Biochemist: A helical glutamate sits at the centre of this site on 30S ribosomal protein S16 from Fokinia, facing a nanobody. Here are the sequences, each numbered sequentially rather than by an antibody scheme.

Target: MSLKIRLARTRGKPFRIVAADVRAPRDGKFKYNLGYYNPVLNCEPSDKFKIDLEKAEFLISQGAQVSKRVAKLMSLCTEKNIIKR

Starting nanobody: QVQLVESGGGLVQPGGSLRLSCAASGFTSSTYSMGWFRQDPGKEREFVAALSAIGGYPAYADSVKGRFTISRDNAKNTLYLQMNNPKPEDTAVYYCARTKVGYNYRDARDADYWGQGTQVTVSS

How do they meet?

Structural biologist: That glutamate is the target's Glu57, hydrogen-bonded to the binder's Ser52 and the CDR2 backbone. CDR3 reaches the target's Ile60, Ser61 and the helix around Met74. All structures and outcomes here are computed, and none has been checked by experiment.

Biochemist: What does histidine in place of the binder's Tyr57, in CDR2, do?

Structural biologist: It is predicted to be harmless, with no clear gain. Tyrosine lies against the target's Glu54, Glu57, Phe58 and Ser61; histidine instead hydrogen-bonds to Glu54, and the pose shifts. Gains and losses seem to cancel, and tyrosine stays.

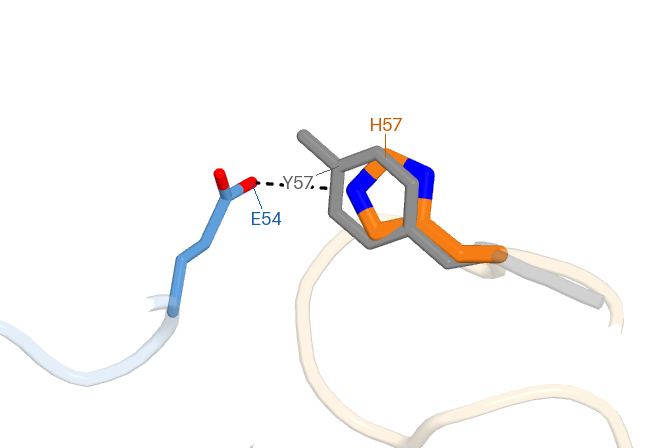
Histidine in place of Tyr57 near the target's Glu54, with the old side chain gray, the new orange and target residues blue. In every panel, a dashed line is a polar contact in that particular model; the discussion ignores those that don't recur across predictions.

Biochemist: And tyrosine in place of Arg106, in CDR3?

Structural biologist: Computed binding goes down sharply. Arginine hydrogen-bonds to the target backbone at Ile60 and Ser61, and the variant has no reliable placement. Tyrosine probably cannot match arginine's flexible reach and multiple donors.

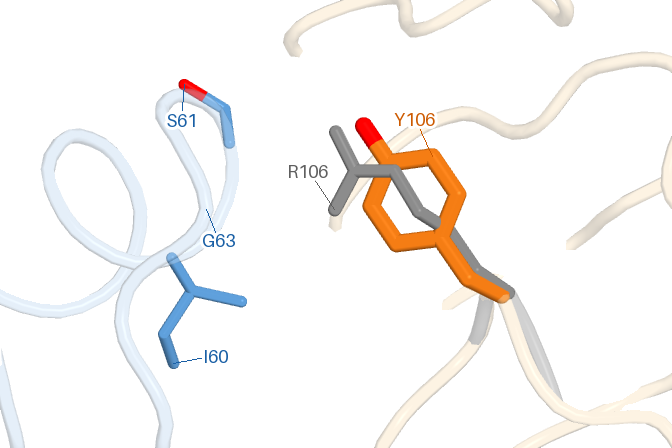
Tyrosine in place of Arg106, overlaid on the earlier pose beside the target's Ile60 and Ser61.

Biochemist: Histidine in place of Tyr32, in CDR1?

Structural biologist: That comes out far behind in the prediction. Tyr32 has no steady target contact, yet the pose becomes uncertain. The contacts don't explain this; perhaps the tyrosine supports the loops.

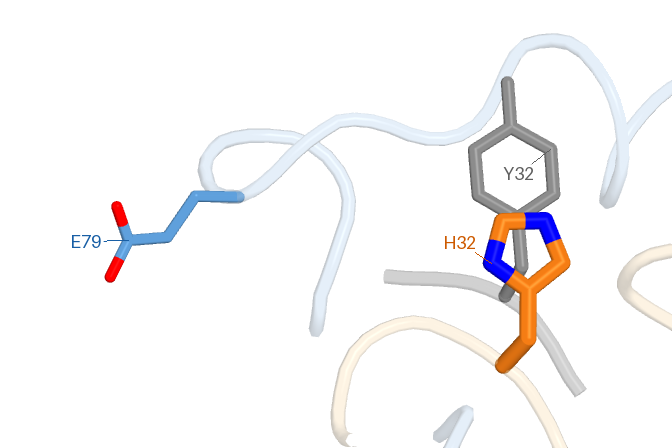
Histidine in place of Tyr32, with the target's Glu79.

Biochemist: What about serine in place of Met34, also in CDR1?

Structural biologist: Computed binding goes up, making this the best design so far. Neither residue steadily touches the target, so the effect is presumably indirect. The binder's Thr31 gains contact with the target's Thr78, while Ser52 and Gly55 lose their hydrogen bonds to Glu57 and Tyr57 leaves Ser61, which hardly explains a gain.

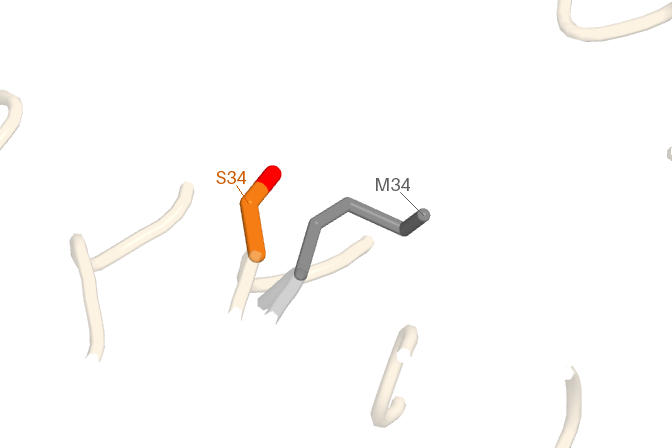
Serine in place of Met34, with no target residue close enough to show.

Biochemist: Next, phenylalanine in place of Gly55, in CDR2?

Structural biologist: This is expected to be a stronger binder, and it is carried forward. Glycine only grazes the target's Glu54, whereas the ring rests on Leu53 and Glu54, plausibly burying exposed nonpolar surface. Hydrogen bonds to Glu57 return from this position's backbone and from Ser52, though the binder's Ile54 loses contact with Glu54.

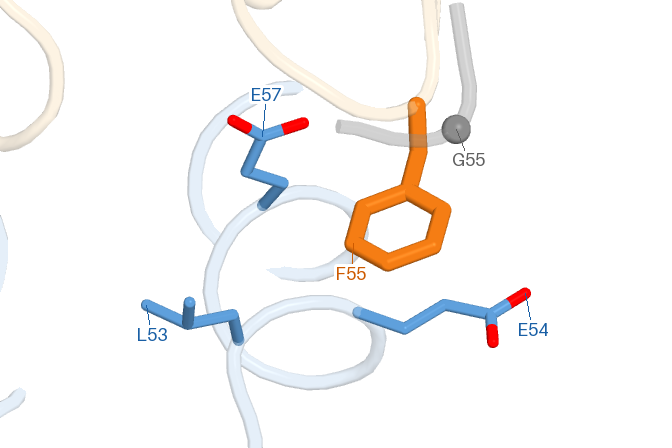
Phenylalanine in place of Gly55, beside the target's Leu53, Glu54 and Glu57.

Biochemist: How about tryptophan in place of both Tyr57 and Val101, with tyrosine in place of Gly102?

Structural biologist: Together they are predicted to be harmful. Trp57 keeps tyrosine's partners, but its hydrogen bond moves to the backbone of the target's Glu54. Trp101 abandons valine's patch of Met74, Ser75 and Thr78 for Glu57, Ile60 and Ser61, while Tyr102 settles against Ala71 and Met74. The binder's Arg106 loses both hydrogen bonds, possibly through crowding, but no single mutation can be blamed.

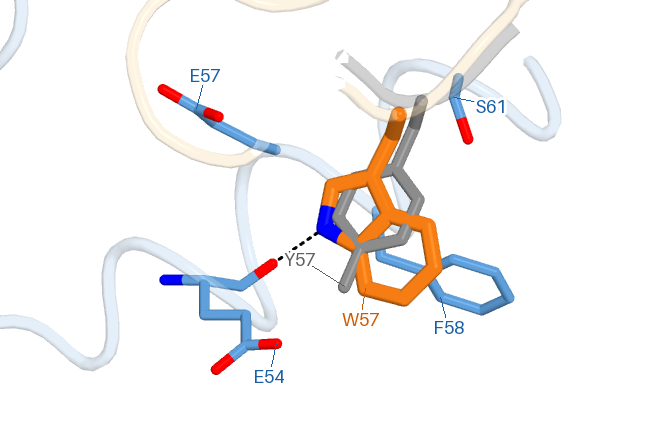
Tryptophan in place of Tyr57, beside the target's Glu54, Glu57 and Phe58.

Biochemist: And histidine in place of Thr31, threonine in place of Ser52 and arginine in place of Ile54?

Structural biologist: The trio comes out ahead in the prediction and becomes the best design so far. His31 hydrogen-bonds to the backbone of the target's Cys77, where threonine merely brushed Thr78. Thr52 keeps serine's bond to Glu57 and also touches Ser61. Arg54 still meets Leu53, but trades isoleucine's packing against Glu57 and Thr78 for a salt bridge with Glu79. The binder's Tyr105 gains a bond to the Ile60 backbone, while Ala53, Val101 and Tyr103 each lose a contact. Better polar pairing may help, though the credit cannot be divided.

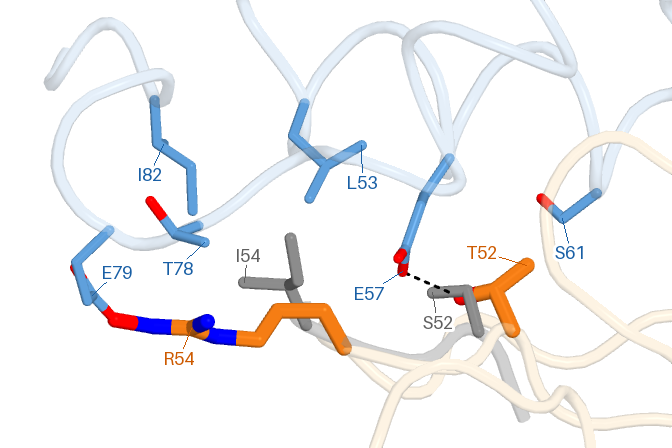
Arginine in place of Ile54 and threonine in place of Ser52, with the target's Leu53, Glu57, Ser61 and Glu79.

Biochemist: Isoleucine in place of Thr52, serine in place of Tyr57 and phenylalanine in place of Tyr105?

Structural biologist: Computed binding goes down steeply, and no dependable pose emerges. This step removes a hydroxyl from each of positions 52 and 105, which bond to the target's Glu57 and Ile60, plus the ring covering Phe58. Any of those losses could matter.

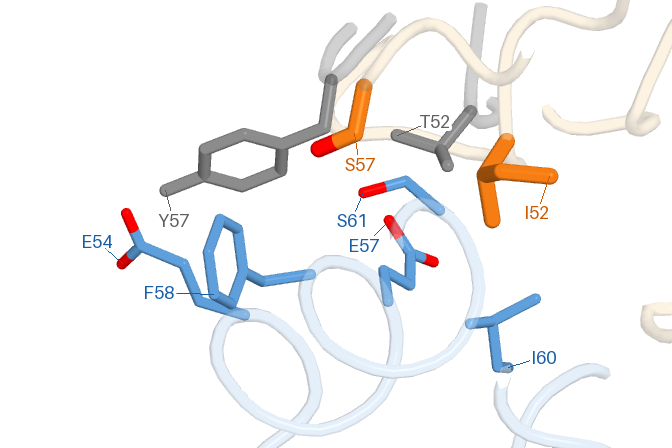
Serine in place of Tyr57 and isoleucine in place of Thr52, near the target's Glu54, Glu57 and Phe58.

Biochemist: What does phenylalanine in place of Gly102 do, in CDR3?

Structural biologist: It is expected to give a weaker binder. Glycine skims the target's Val66, Ala71 and Met74. The ring reaches Ala71 and Ser75, but the binder's Arg106 loses its bond to Ile60.

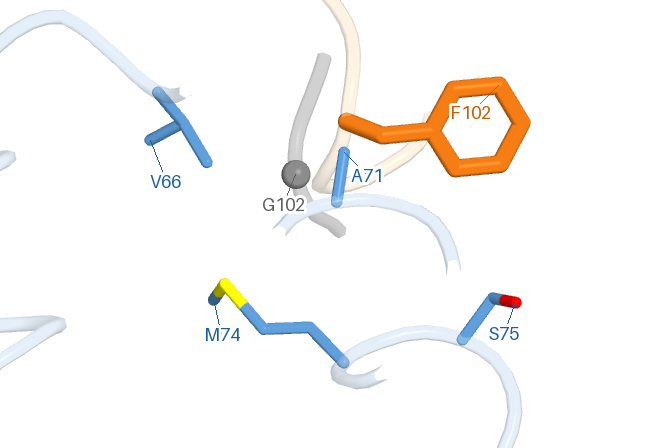
Phenylalanine in place of Gly102, near the target's Ala71 and Ser75.

Biochemist: And leucine in place of Gly102?

Structural biologist: It also comes out behind in the prediction. Leucine touches the target's Ala71, and Arg106 loses both bonds. Tyrosine, phenylalanine and leucine here all coincide with a loosened Arg106, suggesting that bulk disturbs the loop's fit.

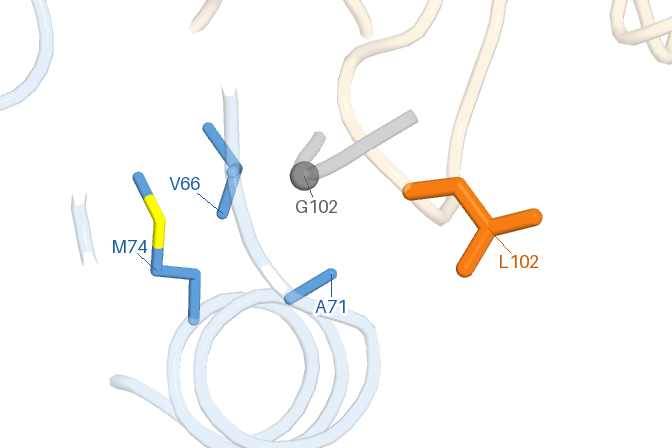
Leucine in place of Gly102, with the target's Val66, Ala71 and Met74.

Biochemist: Histidine in place of Thr52?

Structural biologist: That is predicted to be very harmful. Threonine fits against the target's Glu57 and Ser61, whereas the variant cannot be placed with confidence. Histidine can hydrogen-bond too, but is probably too large here.

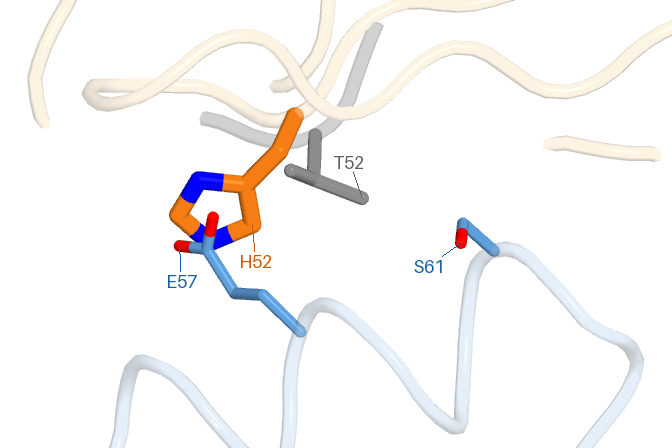
Histidine in place of Thr52, overlaid on the earlier pose beside the target's Glu57 and Ser61.

Biochemist: Glutamate in place of Gly56, asparagine in place of Tyr57 and isoleucine in place of Tyr105?

Structural biologist: The result is expected to be a much weaker binder, with its position unresolved. The tyrosines' contacts around the target's Glu54 and Ile60 are at stake, and an acid arrives where glycine skirts Glu57. Repulsion is plausible, but this step doesn't isolate it.

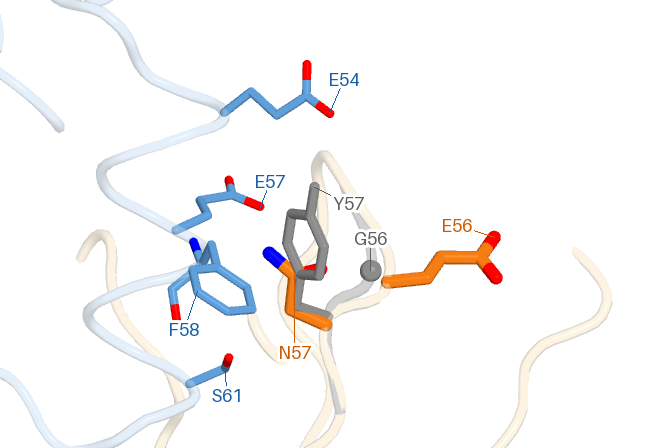
Asparagine in place of Tyr57 and glutamate in place of Gly56, overlaid on the earlier pose near the target's Glu54 and Glu57.

Biochemist: Lysine in place of Phe55?

Structural biologist: Computed binding goes down a long way, leaving no trustworthy pose. Phenylalanine covers the target's Leu53, Glu54 and Glu57. A positive charge might seem suited to those glutamates, but the broad nonpolar ring apparently matters more.

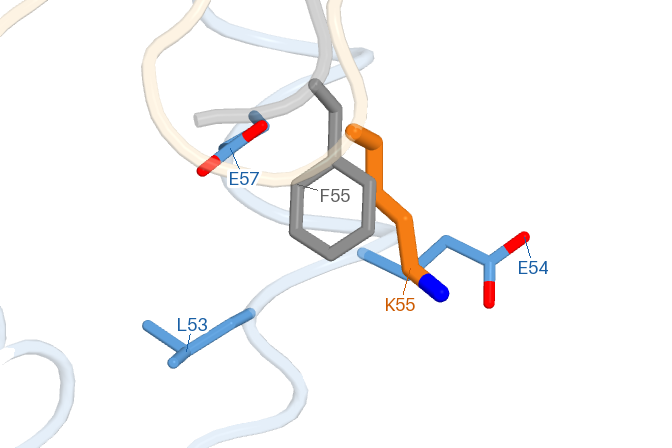
Lysine in place of Phe55, with the target's Leu53, Glu54 and Glu57.

Biochemist: Arginine in place of Thr52, with histidine in place of both Ala53 and Phe55?

Structural biologist: They come out far behind in the prediction, without a settled arrangement. Two small residues beside the target's Glu57 grow bulky, and the ring over Leu53 turns polar. Crowding and lost packing are both possible causes.

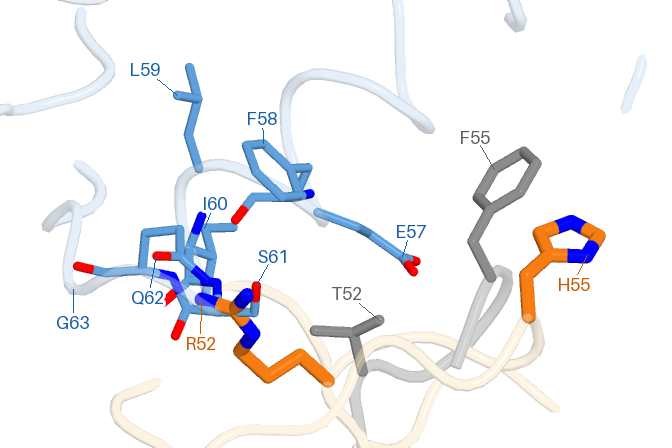
Histidine in place of Phe55 and arginine in place of Thr52, overlaid on the earlier pose near the target's Glu57 and Ser61.

Biochemist: Threonine in place of His31, isoleucine in place of Arg54 and alanine in place of Phe55?

Structural biologist: The combination is predicted to be severely harmful. The restored Thr31 and Ile54 touch the target's Thr78, and the binder's Ala53, Val101 and Tyr103 regain their contacts. But the Cys77 bond, the Glu79 salt bridge and the ring's packing vanish, with Ala55 keeping only its backbone bond to Glu57. Collectively, those seem worth more than what returns.

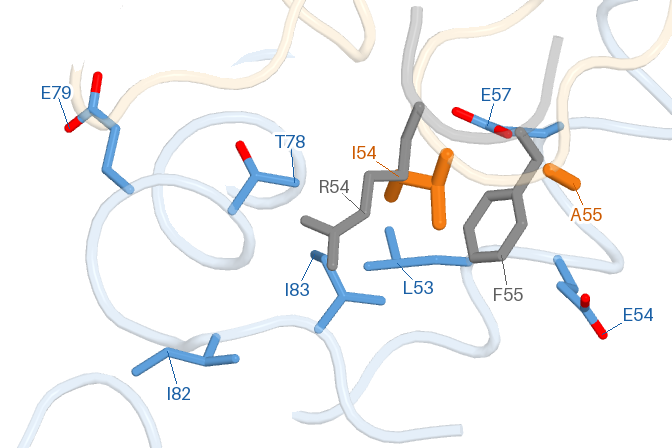
Isoleucine in place of Arg54 and alanine in place of Phe55, with the target's Leu53, Glu57, Thr78 and Glu79.

Biochemist: And glutamate in place of the binder's Tyr57?

Structural biologist: Computed binding goes down heavily, and the pose is indeterminate. Tyrosine hydrogen-bonds to the target's Glu54 and lies against Glu57 and Phe58. Glutamate offers neither the ring nor a donor, both of which histidine has, and probably repels the two acids.

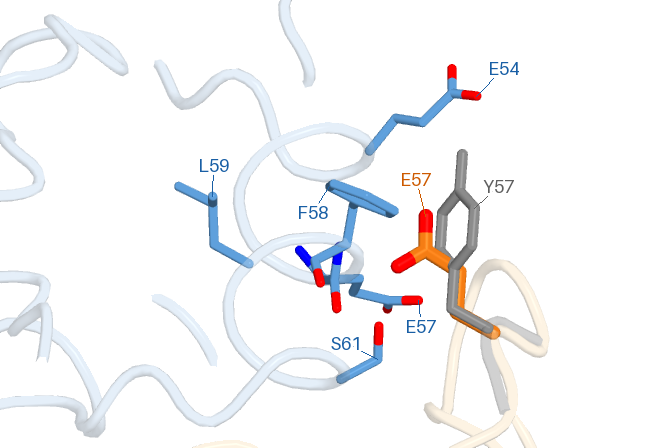
Glutamate in place of Tyr57, overlaid on the earlier pose beside the target's Glu54, Glu57 and Phe58.

Biochemist: Which design is best overall?

Structural biologist: The one carrying His31, Ser34, Thr52, Arg54 and Phe55. It comes out far ahead of the start in the prediction, with a confidently modelled interface.

Its sequence: QVQLVESGGGLVQPGGSLRLSCAASGFTSSHYSSGWFRQDPGKEREFVAALTARFGYPAYADSVKGRFTISRDNAKNTLYLQMNNPKPEDTAVYYCARTKVGYNYRDARDADYWGQGTQVTVSS

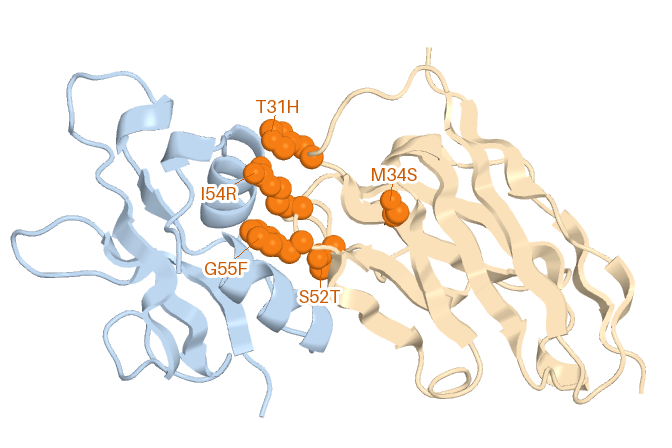
The final complex, with the target pale blue, the binder pale orange and side chains differing from the start as orange spheres.

Biochemist: So what does this target want from a binder?

Structural biologist: The predictions favor surrounding the target's Glu57 with CDR2 backbone bonds and a small hydroxyl side chain at binder position 52. They favor phenylalanine at 55 over the target's Leu53, and a ring that can donate a hydrogen bond at 57, facing Glu54. The binder's Arg106, alongside Tyr105, secures the target backbone around Ile60 and Ser61, while Val101 covers Met74. His31 and Arg54, reaching the target's Cys77 and Glu79, are supported only as a group with Thr52. The binder's Tyr32 and Ser34 are favored despite making no steady contact. What the predictions discourage is bulk at binder positions 52 and 102, lysine at 55, an acid at 57, and extra packing bought at the cost of Arg106's hydrogen bonds.